The target is a bacterial (2Fe-2S) ferredoxin domain-containing protein: MAPPLKAIGAEWQGAVLVCGKCTKKVGGGFGKKARTPLAKLLRKLLGLKKGRKAPLGIVETRCLGLCPKNAVAMIDARRPDQWLVVPKGADVAELAARIARVP

The starting binder is a nanobody: QVQLVESGGGSVQAGGSLRLSCAASGSTSSLKWMGWFRQAPGKEREGVAALLVGYGLTYYANSVKGRFTVSLDNAKNTVYLQMNSLKPEDTALYYCAAQADPGGYVRDPEDYDYWGQGTQVTVSA

In silico complex, binder last:
């Protein structure tokens, strides 16, 4: 008999998915020396920790099926029909601001 | 050092509205999360709503989502809590709180470095 599903509470009010394969291909790709992974930099800018108690989850995923050159694909799961392609080395402050404004 | 001063508490009938203000002064440039906690008699202090300074990312407890709105006036270093459709269970002492850089979890009181003295909100049936 299979064990029952358990539900564990979390405080995420959304999720942002960042392609891990893209991140590896660009060598991190962001921040002052272009070596910081996009997901890590976004957590820093948005004042977020990992884990279920954060108000927004930022998750590094396996390949999303969009493999841009010199860029990282990402999806804001609150608007899943609008994928974003973030060029290596971009100033991510505008991206962080866009993520923060989504209700 | 940061000082937080709340205002706007009071008494209102159920269904009414109140707006709380929290003015921050002192060394405010390093603040990350600013927000509101509340404590009803006999209950633990709970996080209500918070806003990330700079980017404006917000958090709301499920019990207040859709009824309360947190906002920030950067020019005045003042955080507001607009409370609509108030219910008797919202009755509590409301505290403004702020986290300094690097910040912590939004709902954990122990992660907040600065606290106001509290302002009473009373909602009658």
């Amino acid at each position: 008999m299979a064990p029952p599903l358990k539900a564990i509470g979390a405080e995420w009010q959304g999720a942002v998915l960042v392609c891990g394969k893209c991140t590896k291909k660009v060598g991190g790709g962001f921040g002052k020396k272009a070596r910081t992974p996009l997901a890590k930099l976004l957590r820093k800018l948005l004042g977020l920790k990992k884990g279920r108690k954060a108000p927004l989850g930022i998750v590094e995923t396996r390949c999303l099926g969009l493999c841009p050159k010199n860029a990282v694909a990402m999806i804001d799961a609150r608007r899943p029909d609008q994928w974003l392609v973030v060029p290596k080395g971009a100033d991510v402050a505008e991206l962080a601001a866009r993520i923060a404004r989504v209700p | 050092q940061v000082q937080l001063v709340e205002s706007g508490g009071g008494s209102v009938q159920a269904g009414g509205s109140l707006r709380l203000s929290c003015a921050a002064s002192g060394s405010t440039s390093s603040l990350k999360w600013m927000g509101w906690f509340r404590q009803a008699p006999g209950k633990e202090r709970e996080g209500v709503a918070a806003l990330l300074v700079g980017y404006g990312l917000t958090y709301y407890a499920n019990s207040v989502k859709g009824r309360f709105t947190v906002s920030l006036d950067n020019a005045k270093n003042t955080v507001y809590l607009q409370m609509n459709s108030l219910k008797p269970e919202d009755t509590a002492l409301y505290y403004c709180a702020a986290q300094a850089d690097p910040g912590g979890y939004v709902r954990d009181p122990e992660d907040y470095d600065y606290w106001g003295q509290g302002t009473q909100v009373t909602v009658s049936a």

Numbering runs sequentially along each chain, with no antibody scheme. The site on the target combines helical residues, including L45, L46, A93, A96, A97 and A100, with a lysine-rich loop from G47 to L56 and the loop residues E11 and Q13. The binder's CDR2 covers the hydrophobic helical patch, while CDR1 and CDR3 meet the lysine-rich loop.

Every structure and change in binding here comes from a computer prediction, with nothing measured at the bench. All mutations are in the binder, and each step is compared with the reference, the best design up to that point.

Step 1. What does G103K/D111E do in CDR3, where G103 grazes the target's K49 and D111 has no lasting partner?

Result: The pair is predicted to be helpful and enters the reference. Neither residue gains a contact. Elsewhere, the binder's Y59 forms a hydrogen bond to target E11 and its L57 meets target L56, while its D108 loses a salt bridge to K53. Any benefit seems indirect.

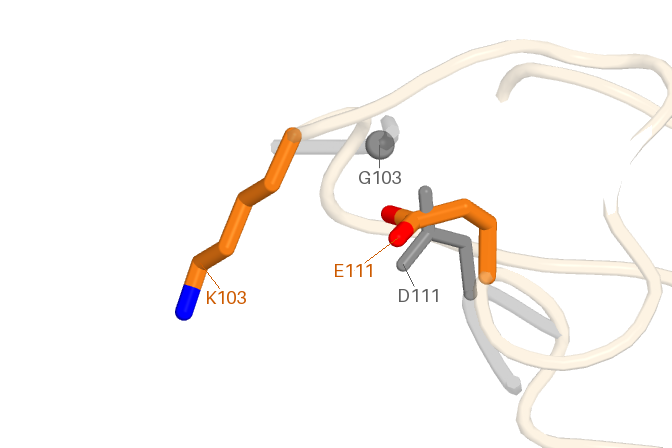
G103K/D111E, with old side chains gray and new ones orange; target residues, blue in these close-ups, are too distant to appear. These views use one predicted model apiece and draw its polar contacts as dashes; only those that persist from model to model count as bonds in the text.

Step 2. How does G104A/D108E fare, given that G104 only brushes target K49 and D108 now has no stable contact?

Result: The calculation is indifferent, so the reference stays. A104 rests against target L48 and K49, and E108 forms a salt bridge with K53. Losses elsewhere, including binder L57's contact with L48, may cancel these gains.

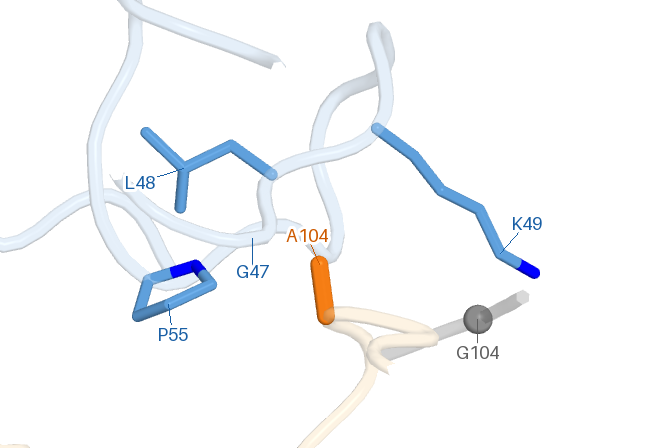
G104A beside target G47, L48, K49 and P55.

Step 3. What about Q99T/G104A, which pairs the same alanine near target K49 with a change at Q99, a residue without a steady partner?

Result: This combination is favored by the calculation and carried forward. T99 makes no lasting contact and A104 only skims target G47 and K49, though the binder's K103 now reaches G47. CDR3 may settle differently, but the contacts do not show which mutation matters.

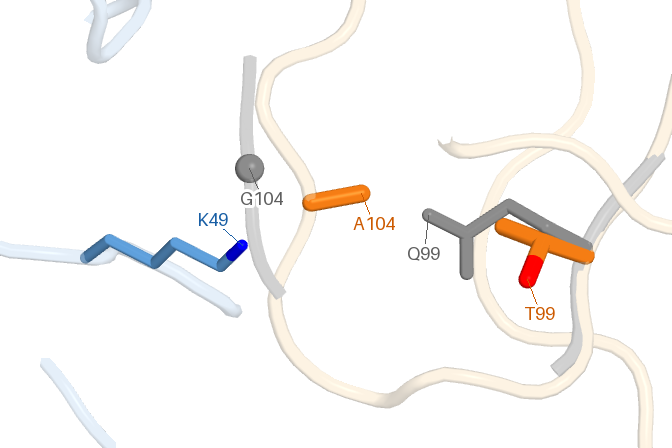
Q99T/G104A with target K49.

Step 4. What happens with W33I/Y59L? In CDR1, W33 lies against target G47, and in CDR2, Y59 covers E11, Q13 and P55.

Result: The change is predicted to be very harmful, and the binder can no longer be placed reliably. Smaller aliphatic side chains probably cannot cover the same surface as the rings, though this step cannot divide the blame.

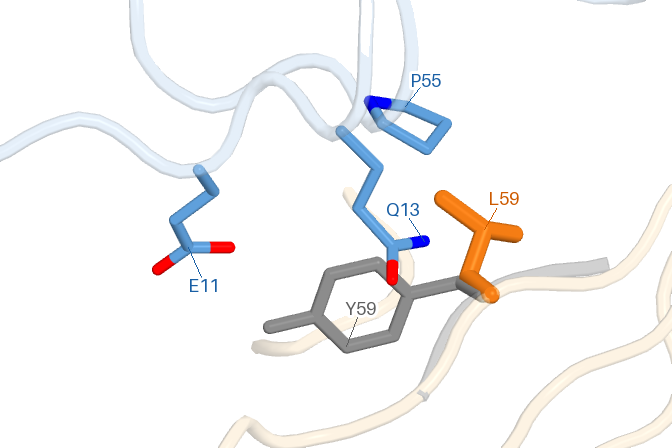
Y59L near target E11, Q13 and P55.

Step 5. CDR3's Y105 lies along target K49, K53 and A54 and forms a hydrogen bond to the backbone of K50. What follows from Y105K?

Result: The calculation strongly disfavors it and finds no dependable binding mode. Lysine lacks the flat ring and hydroxyl, and its positive charge is probably unwelcome among the target's lysines.

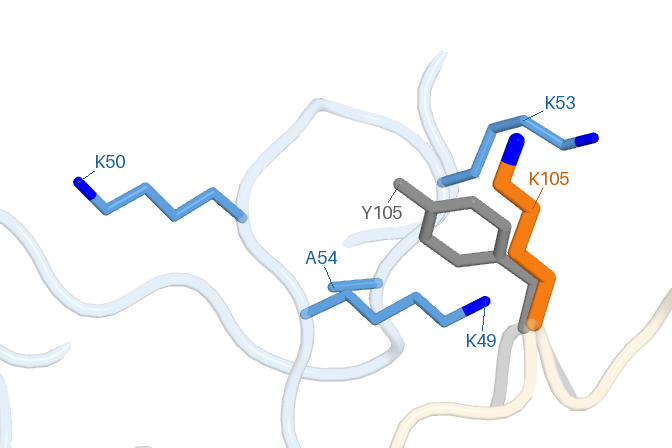
Y105K amid target K49, K50, K53 and A54.

Step 6. What is the effect of Y59L/D108Q? Y59 contacts target E11, Q13 and P55, while D108, in this reference, pairs with K53 and sits near the like-charged E11.

Result: The pair is predicted to be very harmful, leaving the placement uncertain. Leucine gives up the ring and neutral glutamine cannot form a salt bridge, so either could be responsible.

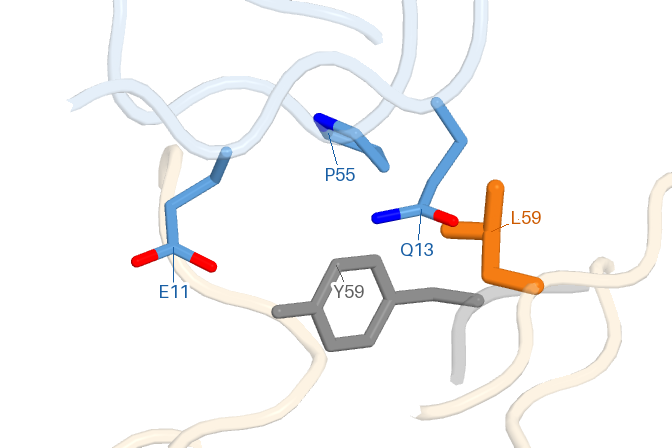
Y59L with target E11, Q13 and P55.

Step 7. And Y105D, which puts a negative charge where the tyrosine meets target K49, K50, K53 and A54?

Result: This is heavily disfavored by the calculation, with no trustworthy arrangement of the complex. Since both charges fare badly, the position seems to need tyrosine's shape and hydrogen bonding more than any charge.

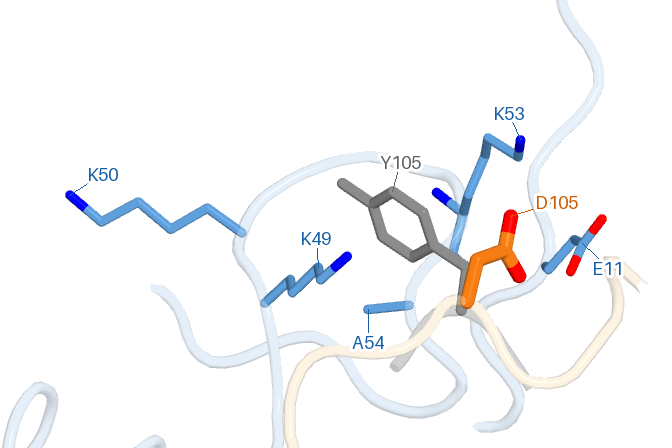
Y105D among target E11, K49, K50, K53 and A54.

Step 8. What comes of Y55F/R107H? CDR2's Y55 sits on target L45, L46, A93, A96 and A97, and CDR3's R107 forms a salt bridge with E11.

Result: The mutations are predicted to be very harmful, and no reliable complex emerges. Phenylalanine keeps the ring, whereas histidine is shorter than arginine and mostly neutral. That makes the salt bridge a plausible culprit, although Y55's hydroxyl could also matter.

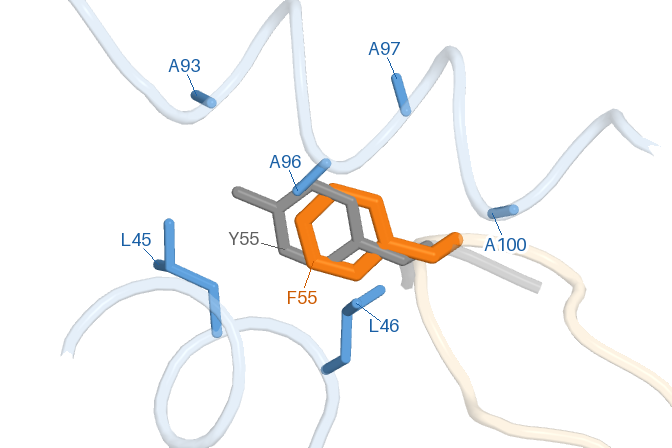
Y55F against target L45, L46, A93, A96, A97 and A100.

Step 9. D101 in CDR3 has no consistent contact with the target. What does reversing its charge with D101R do?

Result: It is predicted to be very helpful and joins the reference. The arginine has no steady partner either. However, the binder's A104 gains a backbone-to-backbone hydrogen bond with target G47, and its W33 and L57 regain contact with P55 and L56, respectively. The mutation may work by reshaping CDR3.

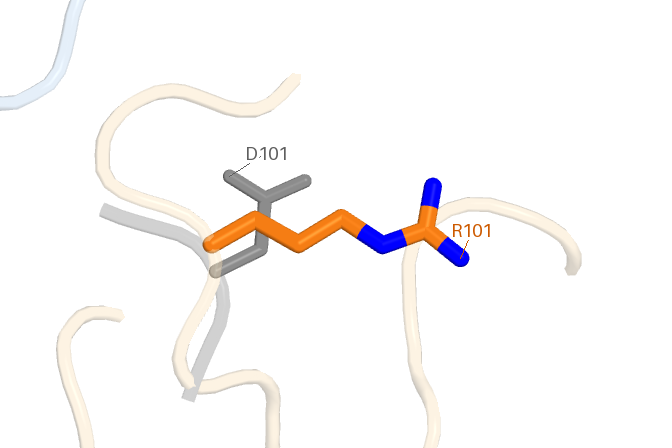
D101R, with no target residue near enough to draw.

Step 10. Where does Y55D/D108I lead, with Y55 resting on target L45, L46, A96 and A97, and D108 paired with K53 near E11?

Result: The calculation strongly disfavors the pair and cannot position the binder with confidence. Burying aspartate on a hydrophobic patch is probably costly, and isoleucine cannot keep the salt bridge.

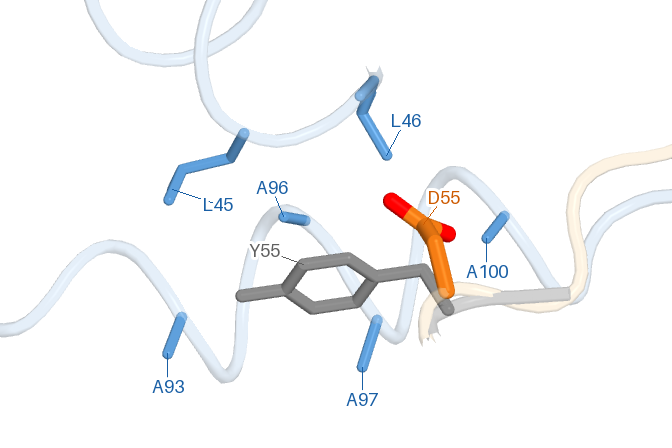
Y55D facing target L45, L46, A93, A96, A97 and A100.

Step 11. How about G56S/Y105F? G56 in CDR2 just reaches target A100, and Y105 contacts K49, K53, A54 and the K50 backbone.

Result: Together they are predicted to be very harmful. F105 keeps the ring contacts but loses the hydrogen bond. S56 meets the target's R101, and the binder's Y55 trades L45 for A100. The missing hydroxyl, a displaced CDR2 or both could account for it.

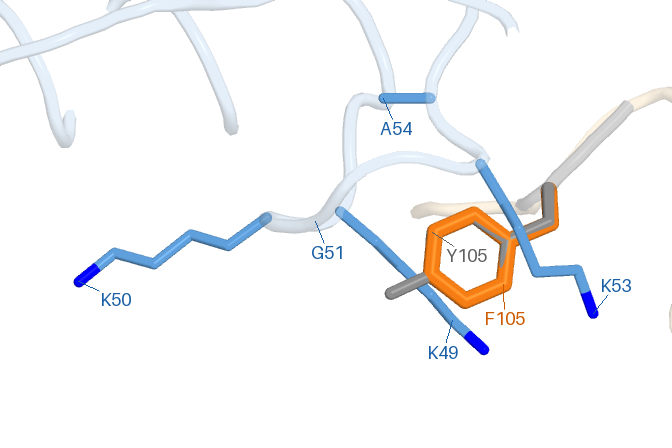
Y105F beside target K49, K50, G51, K53 and A54.

Step 12. What if bulk is redistributed with L52W/Y55L, where L52 touches target L46 and Y55 spans L45, L46, A96 and A97?

Result: The exchange is heavily disfavored by the calculation. W52 reaches target L45, L46 and G47, but L55 retains only A96 and A97. A ring at 52 apparently does not substitute for one bridging the helices from 55.

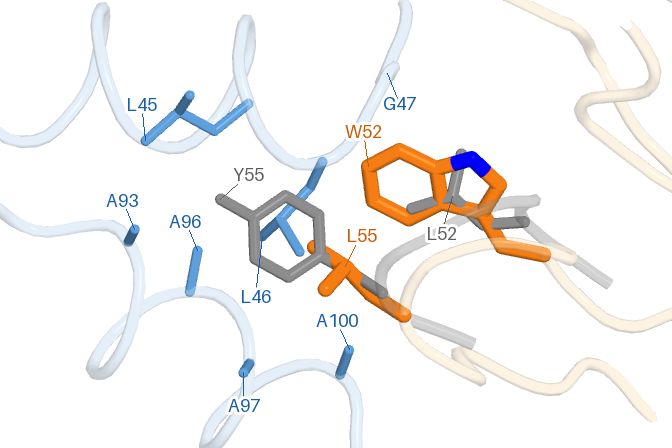
L52W/Y55L over target L45, L46, G47, A93, A96, A97 and A100.

Step 13. What does Y105M/R107S bring, replacing the tyrosine on the target's K49–A54 stretch and the arginine paired with E11?

Result: It is predicted to be harmful, though less so than the other changes involving Y105. M105 keeps target K53 and A54 but loses K49 and the K50 hydrogen bond. S107 holds E11 through a hydrogen bond instead of a salt bridge. Each seems only a partial substitute.

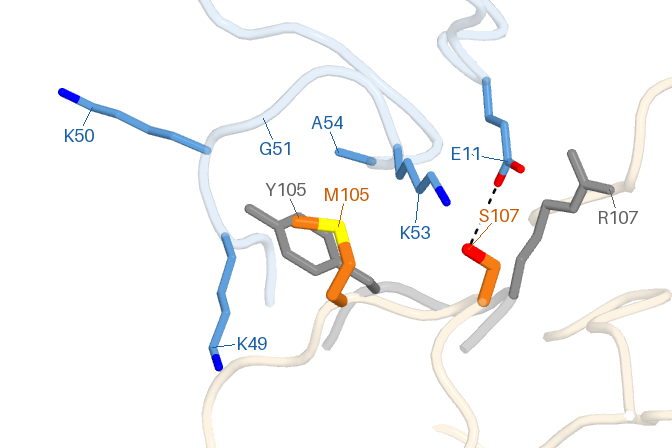
Y105M/R107S with target E11, K49, K50, G51, K53 and A54.

Step 14. W33 now touches target P55 and forms a hydrogen bond to the backbone of G47. What does W33I do alone?

Result: The calculation strongly disfavors it, and the binder's position becomes uncertain. Isoleucine has neither the broad ring nor its NH donor, so this mutation could have sufficed for the loss in step 4.

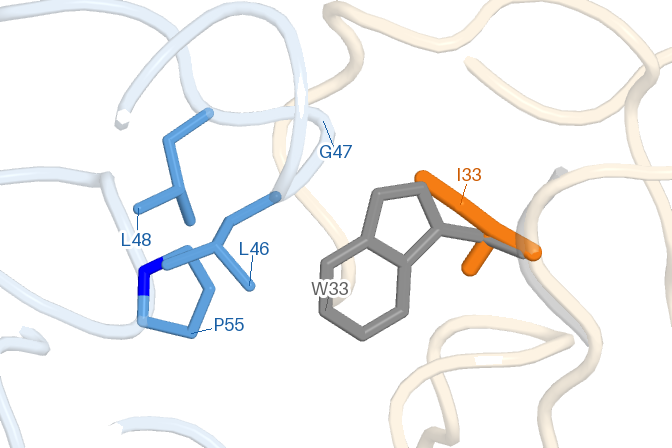
W33I near target L46, G47, L48 and P55.

Step 15. How does L52M/Y55E play out, where L52 meets target L46 and Y55 covers L45, L46, A96 and A97?

Result: The pair is predicted to be very harmful. M52 only grazes target L45 and L46, E55 has no steady contact, and the binder's W33 loses its hydrogen bond to G47. A carboxylate probably suits this nonpolar patch poorly.

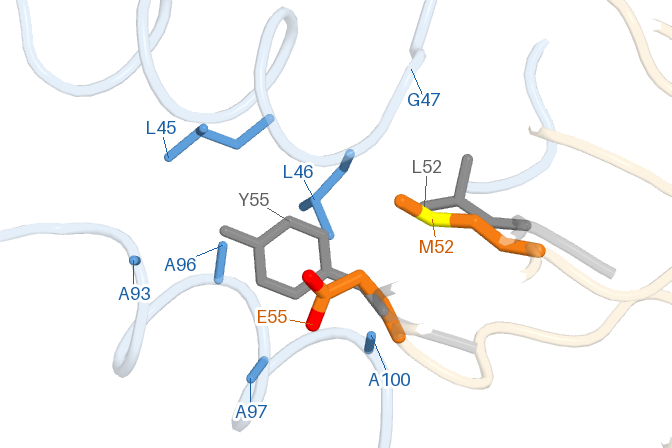
L52M/Y55E by target L45, L46, G47, A93, A96, A97 and A100.

Step 16. What of K32L/W33F, given that K32 brushes target K44, L45 and G47, while W33 engages P55 and the G47 backbone?

Result: It is strongly disfavored by the calculation, with no dependable placement. Phenylalanine is aromatic but, like isoleucine, cannot donate tryptophan's hydrogen bond. K32L may also contribute.

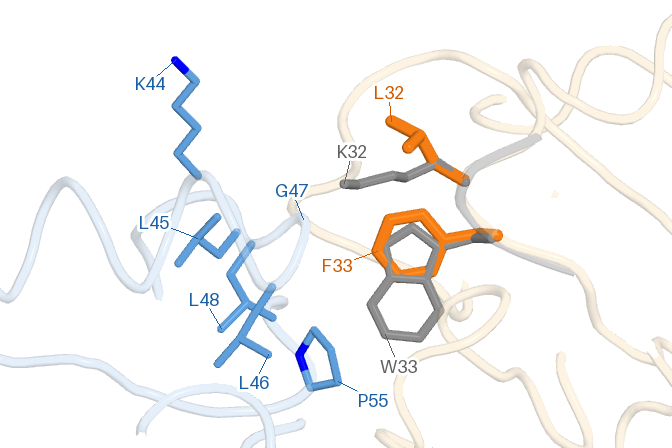
K32L/W33F with target K44, L45, L46, G47, L48 and P55.

The best design is the reference from step 9, carrying Q99T/D101R/G103K/G104A/D111E. It is predicted to bind far better than the start, with a confidently modelled interface: QVQLVESGGGSVQAGGSLRLSCAASGSTSSLKWMGWFRQAPGKEREGVAALLVGYGLTYYANSVKGRFTVSLDNAKNTVYLQMNSLKPEDTALYYCAATARPKAYVRDPEEYDYWGQGTQVTVSA

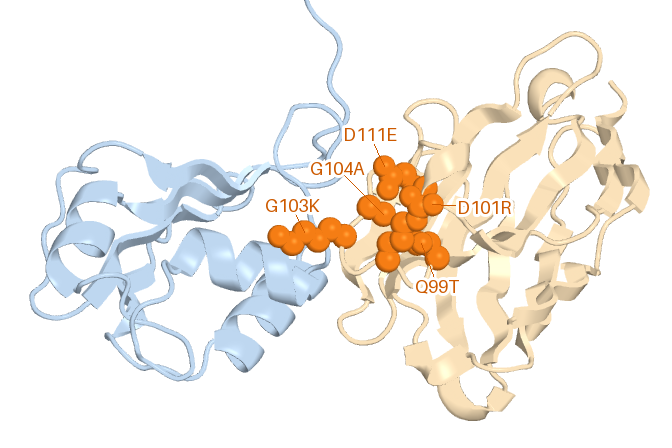
The final complex, with the target pale blue, the binder pale orange and the mutated side chains as orange spheres.

So what does this target want? The predictions most clearly favor tryptophan at binder position 33 and tyrosine at 105, rings that lie against the lysine-rich loop and form hydrogen bonds to its backbone at G47 and K50. They also favor keeping L52 and Y55 on the hydrophobic helices, Y59 over Q13 and P55, a positive R107 opposite E11 and an acidic 108 opposite K53, although these positions were only mutated in pairs.

The predicted gains come from CDR3 positions that began with little or no contact, most clearly arginine at 101. In the final model, the binder's K103 and A104 meet target G47, and its E111 pairs with K49. The calculations argue against shrinking the aromatic residues, removing their hydrogen-bond donors, or placing charges at 55 or 105.